The starting design was an antibody Fv modelled against a largely helical face of an antibiotic biosynthesis monooxygenase from Gammaproteobacteria.

Target sequence: MIAVIFEARAMPDQQGRYLALAAELKAQLSQIAGFIEIERFQSLSTEGKVLSLSWWESEEAVRAWKCHPQHLAAQREGRATIFSHYRIRVAQLLREYSSDSRKCSHV

Starting design: VH: EVQLQQSGPELVKPGASVKISCKASGYDITFHLMNWMKQSPEKSLEWIGEINPYNGLTTDNQKFKAKATLTVDKSSSTAYMQLKSLTSEDSAVYYCARGIFDYWGQGTSVTVSS VL: DIVLTQSPASLAVSLGQRATISCRASESVLDGDTNWLQWYQQKPGQPPKVLIYAGDHLASGVPARFSGSGSGTDFSLNIHPVEEDDIAMYFCQQAYDYPLTFGGGTKLEIK

The predicted pose of the binder on its target:
């Protein structure tokens, strides 16, 4: 299982554009074979900094999305005008633990 | 289906201006940048510039900044390029193409006759 | 500006053989894992048609006999086997940085 960790800060006047593109892409993302889930977080320590965390079955699934024409178009705009800073980390999941294994349904 | 429909051929005199349209259908124009290219018969393609239909902001190739003005009308889903102070060197086929260049208009021939 | 140099300018290939077109960028067009380089086919009287995204990703509806390879500054378009329908101009293009630029083109003919 592969994590893609996208950290970014939008230019001050580009946050609305970022959110609009992200919303449009989310509908298409659910159609990509090997996509598991995505969530966005806002940094508590750095104003305007967001993190997008997505989970994938394989690196091939990640590559299929990265090379998707609509995602490439959004990436080009992001690199050019939306983001003042971005960083992407691709990581392999080694171990997973959750409260779900504790059967928290006793309520 | 995605389609970019450009305005028809232009035959004009030196010093005139033309305004080429590119009407988008089959998608929301505001989700893709719109690019403009020039192709002369014996030259490769040249990128003129790009407009973001969401906010109207442009990025221009400096070579064409004095020649071309890019605009968009979101309500009609139409992008425009105005070419001014035309000379014989501006005679070419002009294309619009969206986003990552996955769809192109059919081209607009501009002929500047002396 | 990033200059894209295509070679050869003209190429004649027998039907069923391999055609190879080179594109060299004056500076790297790689950002992370993405090569910002596309390949286009243009037939007379038509707009360009994208063949390859991101250096090696085949566009939808394009025959598998087209392929792209390379990274950074050196890229190739391969056509194997060459068919009569492949007679066209071929261009590379970078979308890494402004201004966006195109290669000079390669004319493919059948000999």

All structures and binding effects here were computed rather than measured. Numbering runs sequentially along each chain.

Light-chain W36 lay against the target helix bearing R76 and R79. Acidic antibody residues paired with both arginines and with target R63 and K66, while the heavy chain reached a second helix around target R17 and E24.

## Heavy-chain position 55

The first mutant changed heavy-chain N to T at position 55, which grazed target Q14. Predicted affinity was about the same, so the parent sequence stayed. Threonine remained just as peripheral, although heavy-chain Y54 gained contact with target A20.

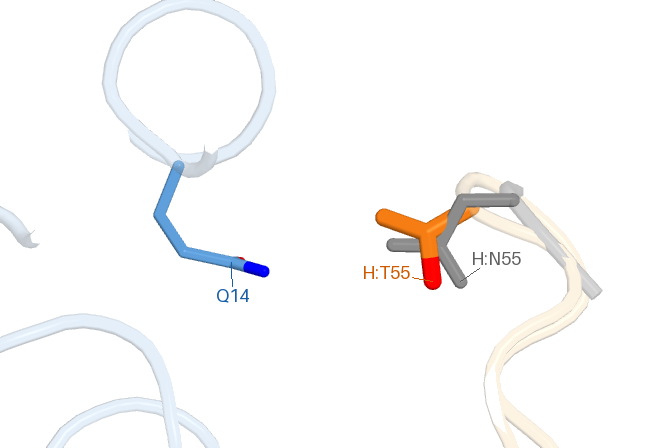
Heavy-chain N to T at position 55 near target Q14, with the old side chain gray, the new orange and the target blue. The close-ups each come from a single predicted structure, whose polar contacts are dashed; the text follows the consensus of the predictions, so the two can differ.

## Four charged residues

Heavy-chain E to D at position 50 and R to W at 98 joined light-chain D to R at 33 and D to W at 56. The acids had paired with target R76, K66 and R63, respectively, while the arginine skimmed Q70. The calculation strongly disfavored this mutant. No reliable pose emerged, plausibly because several salt bridges were disturbed together.

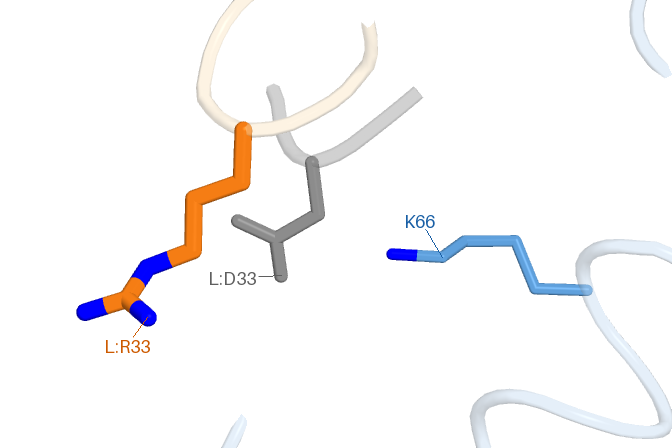
Light-chain D to R at position 33 beside target K66, overlaid on the parent's pose.

## A framework tryptophan

Light-chain W to L at position 36 replaced a ring resting on target L72, Q75, R76 and R79. Predicted affinity was far lower. The antibody could not be placed confidently, suggesting that leucine was too small to cover this broad patch.

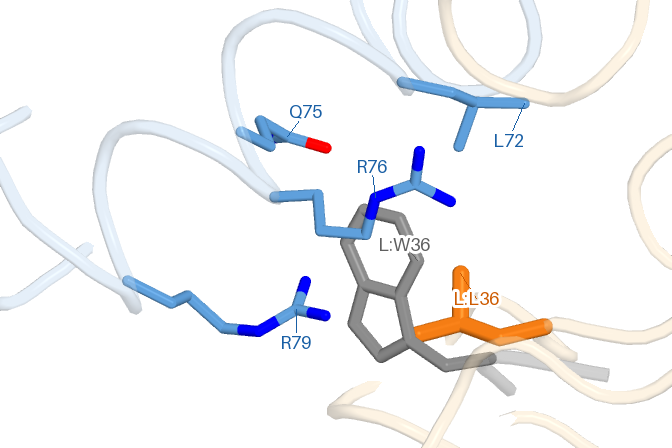
Light-chain W to L at position 36, with target L72, Q75, R76 and R79.

## Changes across three loops

Heavy-chain H to Q at position 32 accompanied light-chain A to Y at 54, H to D at 57 and Y to W at 98. The first two sites had made only glancing contacts, and the others touched target C67 and A80. The modelled interface deteriorated sharply. With no dependable pose, the contacts could not explain why.

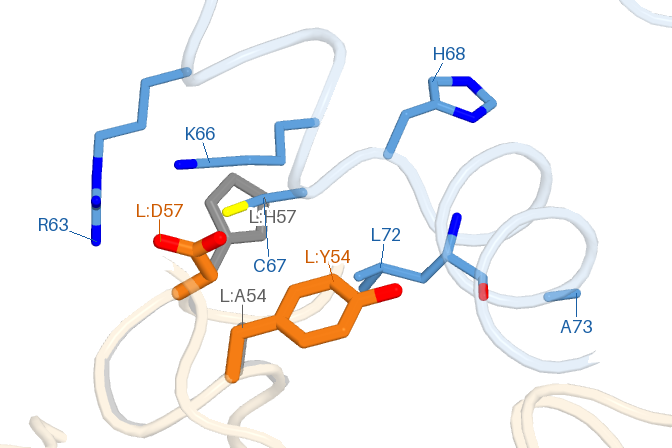
Light-chain A to Y at position 54 and H to D at 57, overlaid on the parent's pose near target R63, K66, C67, H68, L72 and A73.

## Light-chain position 96

Light-chain Y to W at position 96 enlarged a residue holding target R79 through packing and a backbone hydrogen bond. The mutation was predicted to weaken binding. Tryptophan kept both interactions, but light-chain D31 traded its salt bridge with target R79 for one with K66. The bigger ring may have disturbed the arginine's surroundings.

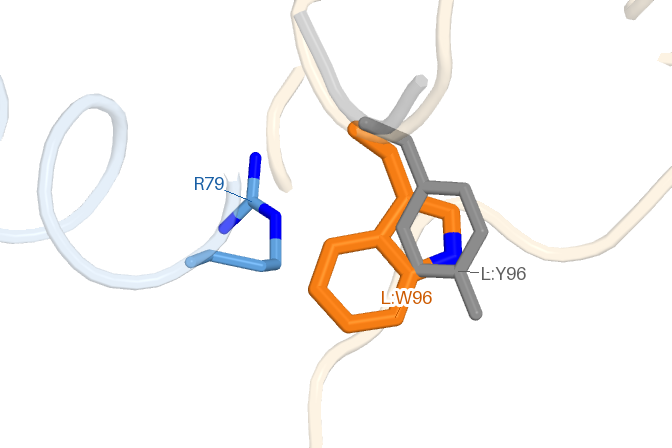
Light-chain Y to W at position 96 beside target R79.

## Redistributing aromatic rings

This mutant combined heavy-chain T to W at position 30 and Y to T at 54, both contacting target R17, with light-chain W to L at 36 and H to V at 57, on the target's R76 helix and C67. It was heavily disfavored by the calculation and had no convincing pose. Losing light-chain W36 may have sufficed, as it had alone.

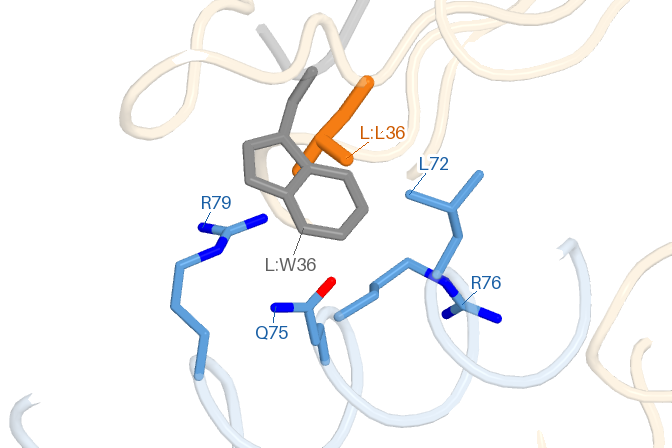
Light-chain W to L at position 36 against target L72, Q75, R76 and R79.

## Heavy-chain position 100

Heavy-chain I to M at position 100 altered a contact with target P69 and A73. Predicted affinity was higher, and this became the parent sequence. Methionine settled against target L72 and A73, while heavy-chain H32 and D102 gained packing on target Q70 and P69. A flexible, unbranched side chain probably fitted the helix more comfortably.

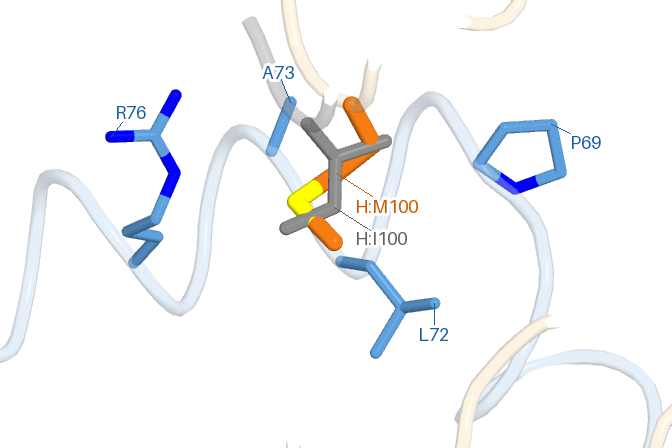
Heavy-chain I to M at position 100, with target P69, L72, A73 and R76.

## Charges near the arginines

Heavy-chain T to D at position 30 came with light-chain D to E at 31, Y to H at 98 and L to R at 100. The originals contacted target R17, R79, A80 and, faintly, R76. Binding was predicted to weaken greatly. The R17 and R79 contacts survived, but the new arginine sat near target R76, making charge repulsion a likely contributor.

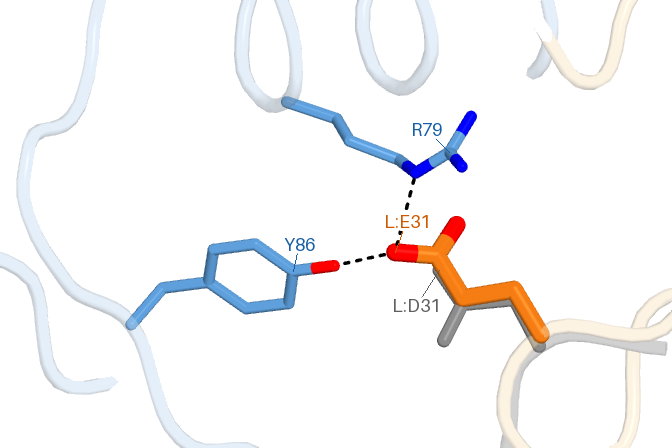
Light-chain D to E at position 31, with target R79 and Y86.

## Three heavy-chain sites

The heavy-chain mutations were F to W at position 31, E to N at 50 and M to H at 100. These sites had engaged target A20 and E24, R76, and L72 and A73, respectively. Predicted affinity fell steeply. Histidine preserved the packing and tryptophan kept only E24, while neutral asparagine lost the R76 salt bridge, perhaps the greatest cost.

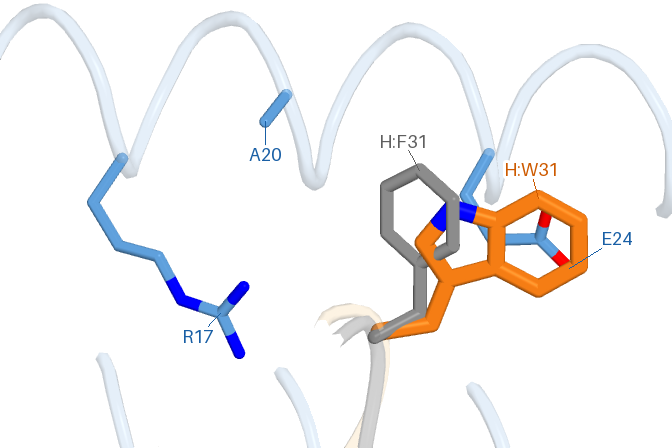
Heavy-chain F to W at position 31 near target R17, A20 and E24.

## Tyrosines in and out

Heavy-chain H to Y at position 32 joined light-chain D to Y at 33, Y to M at 53 and Y to F at 96. Their target partners had been Q70, K66, P69 and L72, and R79, respectively. The modelled interface improved, and all four were carried forward.

Heavy-chain Y32 added target A73. Light-chain Y33 exchanged the salt bridge to target K66 for a backbone hydrogen bond and reached I88, while the other two sites kept their partners. Broader aromatic packing may explain the gain, though no mutation was isolated.

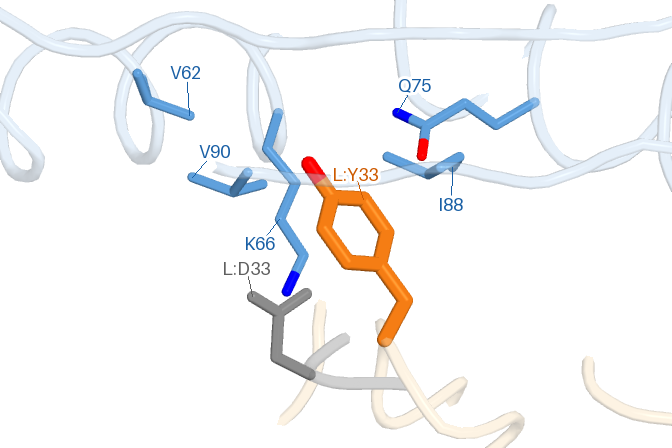
Light-chain D to Y at position 33, with target V62, K66, Q75, I88 and V90.

## The edges of the site

Heavy-chain D to K at position 28 and F to V at 31 accompanied light-chain H to F at 57. The aspartate had lacked a stable partner, the phenylalanine touched target E24, and the histidine touched C67. The calculation favored this mutant, making it the parent sequence.

Lysine formed a salt bridge with target E24, valine touched E24 and Q70, and the new phenylalanine covered R63, A64 and C67. Both charge pairing and wider packing plausibly helped.

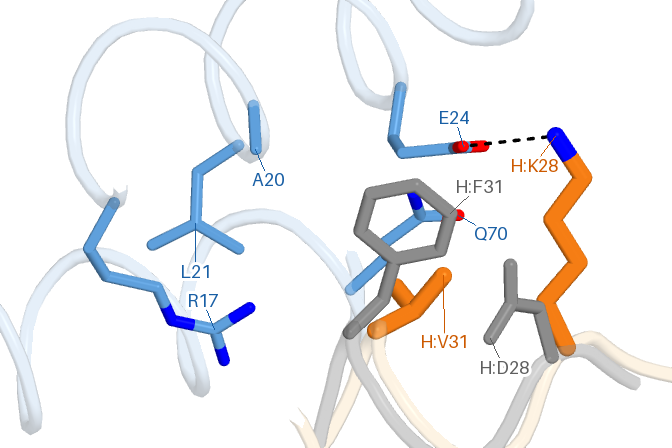
Heavy-chain F to V at position 31 and D to K at 28, with target R17, A20, L21, E24 and Q70.

## Compact side chains

Heavy-chain Y to A at position 32, E to D at 50 and D to V at 102 came with light-chain Y to P at 33. The tyrosines had covered target Q70, A73, K66 and I88, and the acids met R76 and P69. Predicted affinity was lower. The R76 salt bridge and P69 contact persisted, but the former tyrosine sites retained packing only on K66, suggesting the rings mattered.

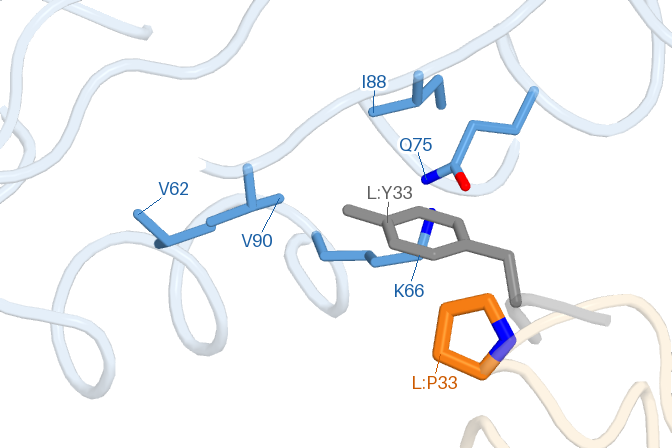
Light-chain Y to P at position 33, with target V62, K66, Q75, I88 and V90.

## Two tyrosines and two aspartates

Heavy-chain Y to K at position 54 and D to N at 102 altered contacts with target R17, A20 and P69. Light-chain D to G at 31 and Y to F at 33 altered those with target R79, K66 and I88. The modelled interface deteriorated severely. Lysine and glycine found no lasting partners, phenylalanine kept only the backbone bond, and heavy-chain K28 and T30 lost their target contacts. Both flanks had apparently loosened.

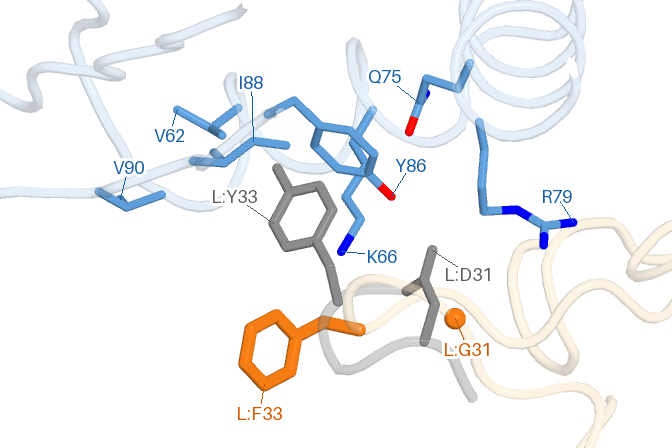
Light-chain Y to F at position 33 and D to G at 31, with target residues including K66, R79, Y86 and I88.

## Two sites on each chain

Heavy-chain K to H at position 28 and M to Y at 100 joined light-chain Y to D at 33 and A to M at 54. The first three had engaged target E24, the R76 helix, and K66 and I88, while alanine brushed C67 and L72. The calculation disfavored the combination. Methionine added packing and aspartate paired with target K66, but losing E24 and I88 may have outweighed those gains.

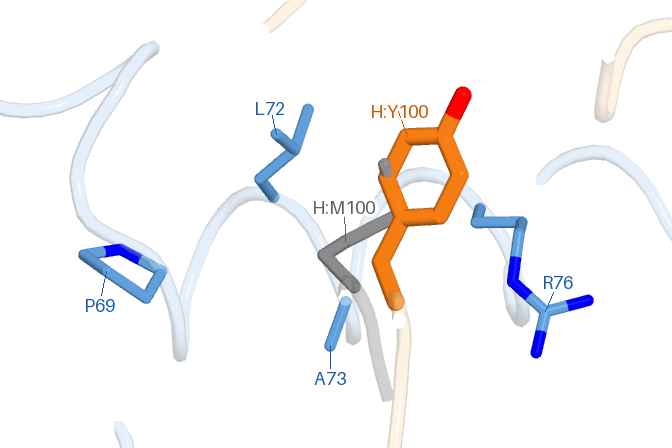
Heavy-chain M to Y at position 100, with target P69, L72, A73 and R76.

## Light-chain position 98

Light-chain Y to W at position 98 enlarged the ring on target A80. Predicted affinity hardly moved, and the parent sequence was retained. Tryptophan also reached target T81, a gain possibly offset by the loss of heavy-chain G99's backbone hydrogen bond to target R76.

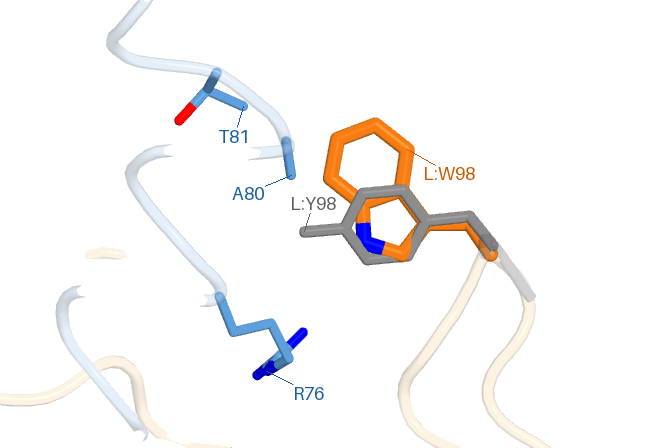
Light-chain Y to W at position 98, with target R76, A80 and T81.

## Light-chain position 97

Light-chain D to E at position 97 lengthened an acid that scarcely reached target R79. The modelled interface was essentially unchanged, so the mutation was not kept. Glutamate stayed equally marginal, probably explaining the indifference.

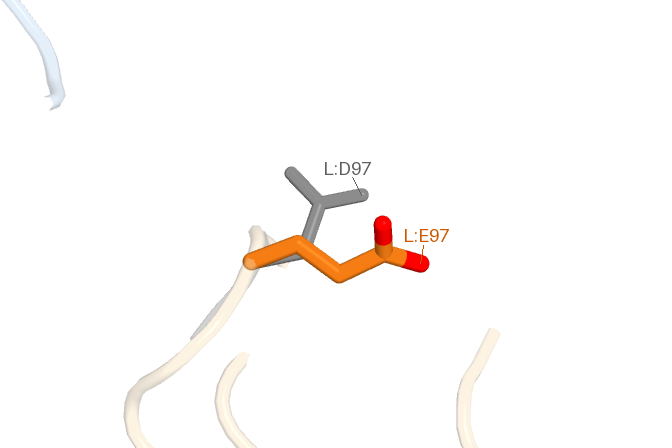
Light-chain D to E at position 97.

## What the target wants

The best design carried heavy-chain K28, V31, Y32 and M100 with light-chain Y33, M53, F57 and F96. Its interface was confidently modelled, and its predicted affinity was far above that of the start.

Final design: VH: EVQLQQSGPELVKPGASVKISCKASGYKITVYLMNWMKQSPEKSLEWIGEINPYNGLTTDNQKFKAKATLTVDKSSSTAYMQLKSLTSEDSAVYYCARGMFDYWGQGTSVTVSS VL: DIVLTQSPASLAVSLGQRATISCRASESVLDGYTNWLQWYQQKPGQPPKVLIMAGDFLASGVPARFSGSGSGTDFSLNIHPVEEDDIAMYFCQQAFDYPLTFGGGTKLEIK

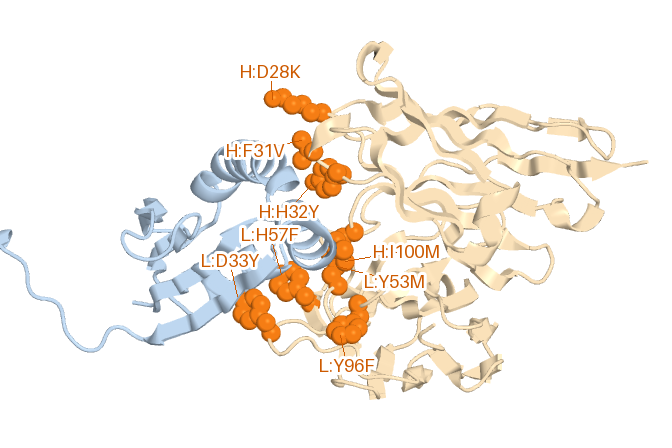
The final complex, with the target pale blue, the binder pale orange and mutated side chains as orange spheres.

The predictions favored a large aromatic at light-chain 36 and a flexible methionine at heavy-chain 100, both against the target helix from L72 to R76. Around them, the preferred design matched charges, with acids at heavy-chain 50 and light-chain 31 and 56 facing target R76, R79 and R63, and lysine at heavy-chain 28 facing target E24. Tyrosines at heavy-chain 32 and light-chain 33 and phenylalanine at light-chain 57 extended the packing. The evidence for these charges and outer rings came from combined mutations, so their individual worth is less certain.

The calculations argued against replacing light-chain W36 with leucine or putting tryptophan at light-chain 96 and, more tentatively, against stripping away contacting tyrosines, neutralizing the acids facing target R76 and R79, or bringing positive charge near R76.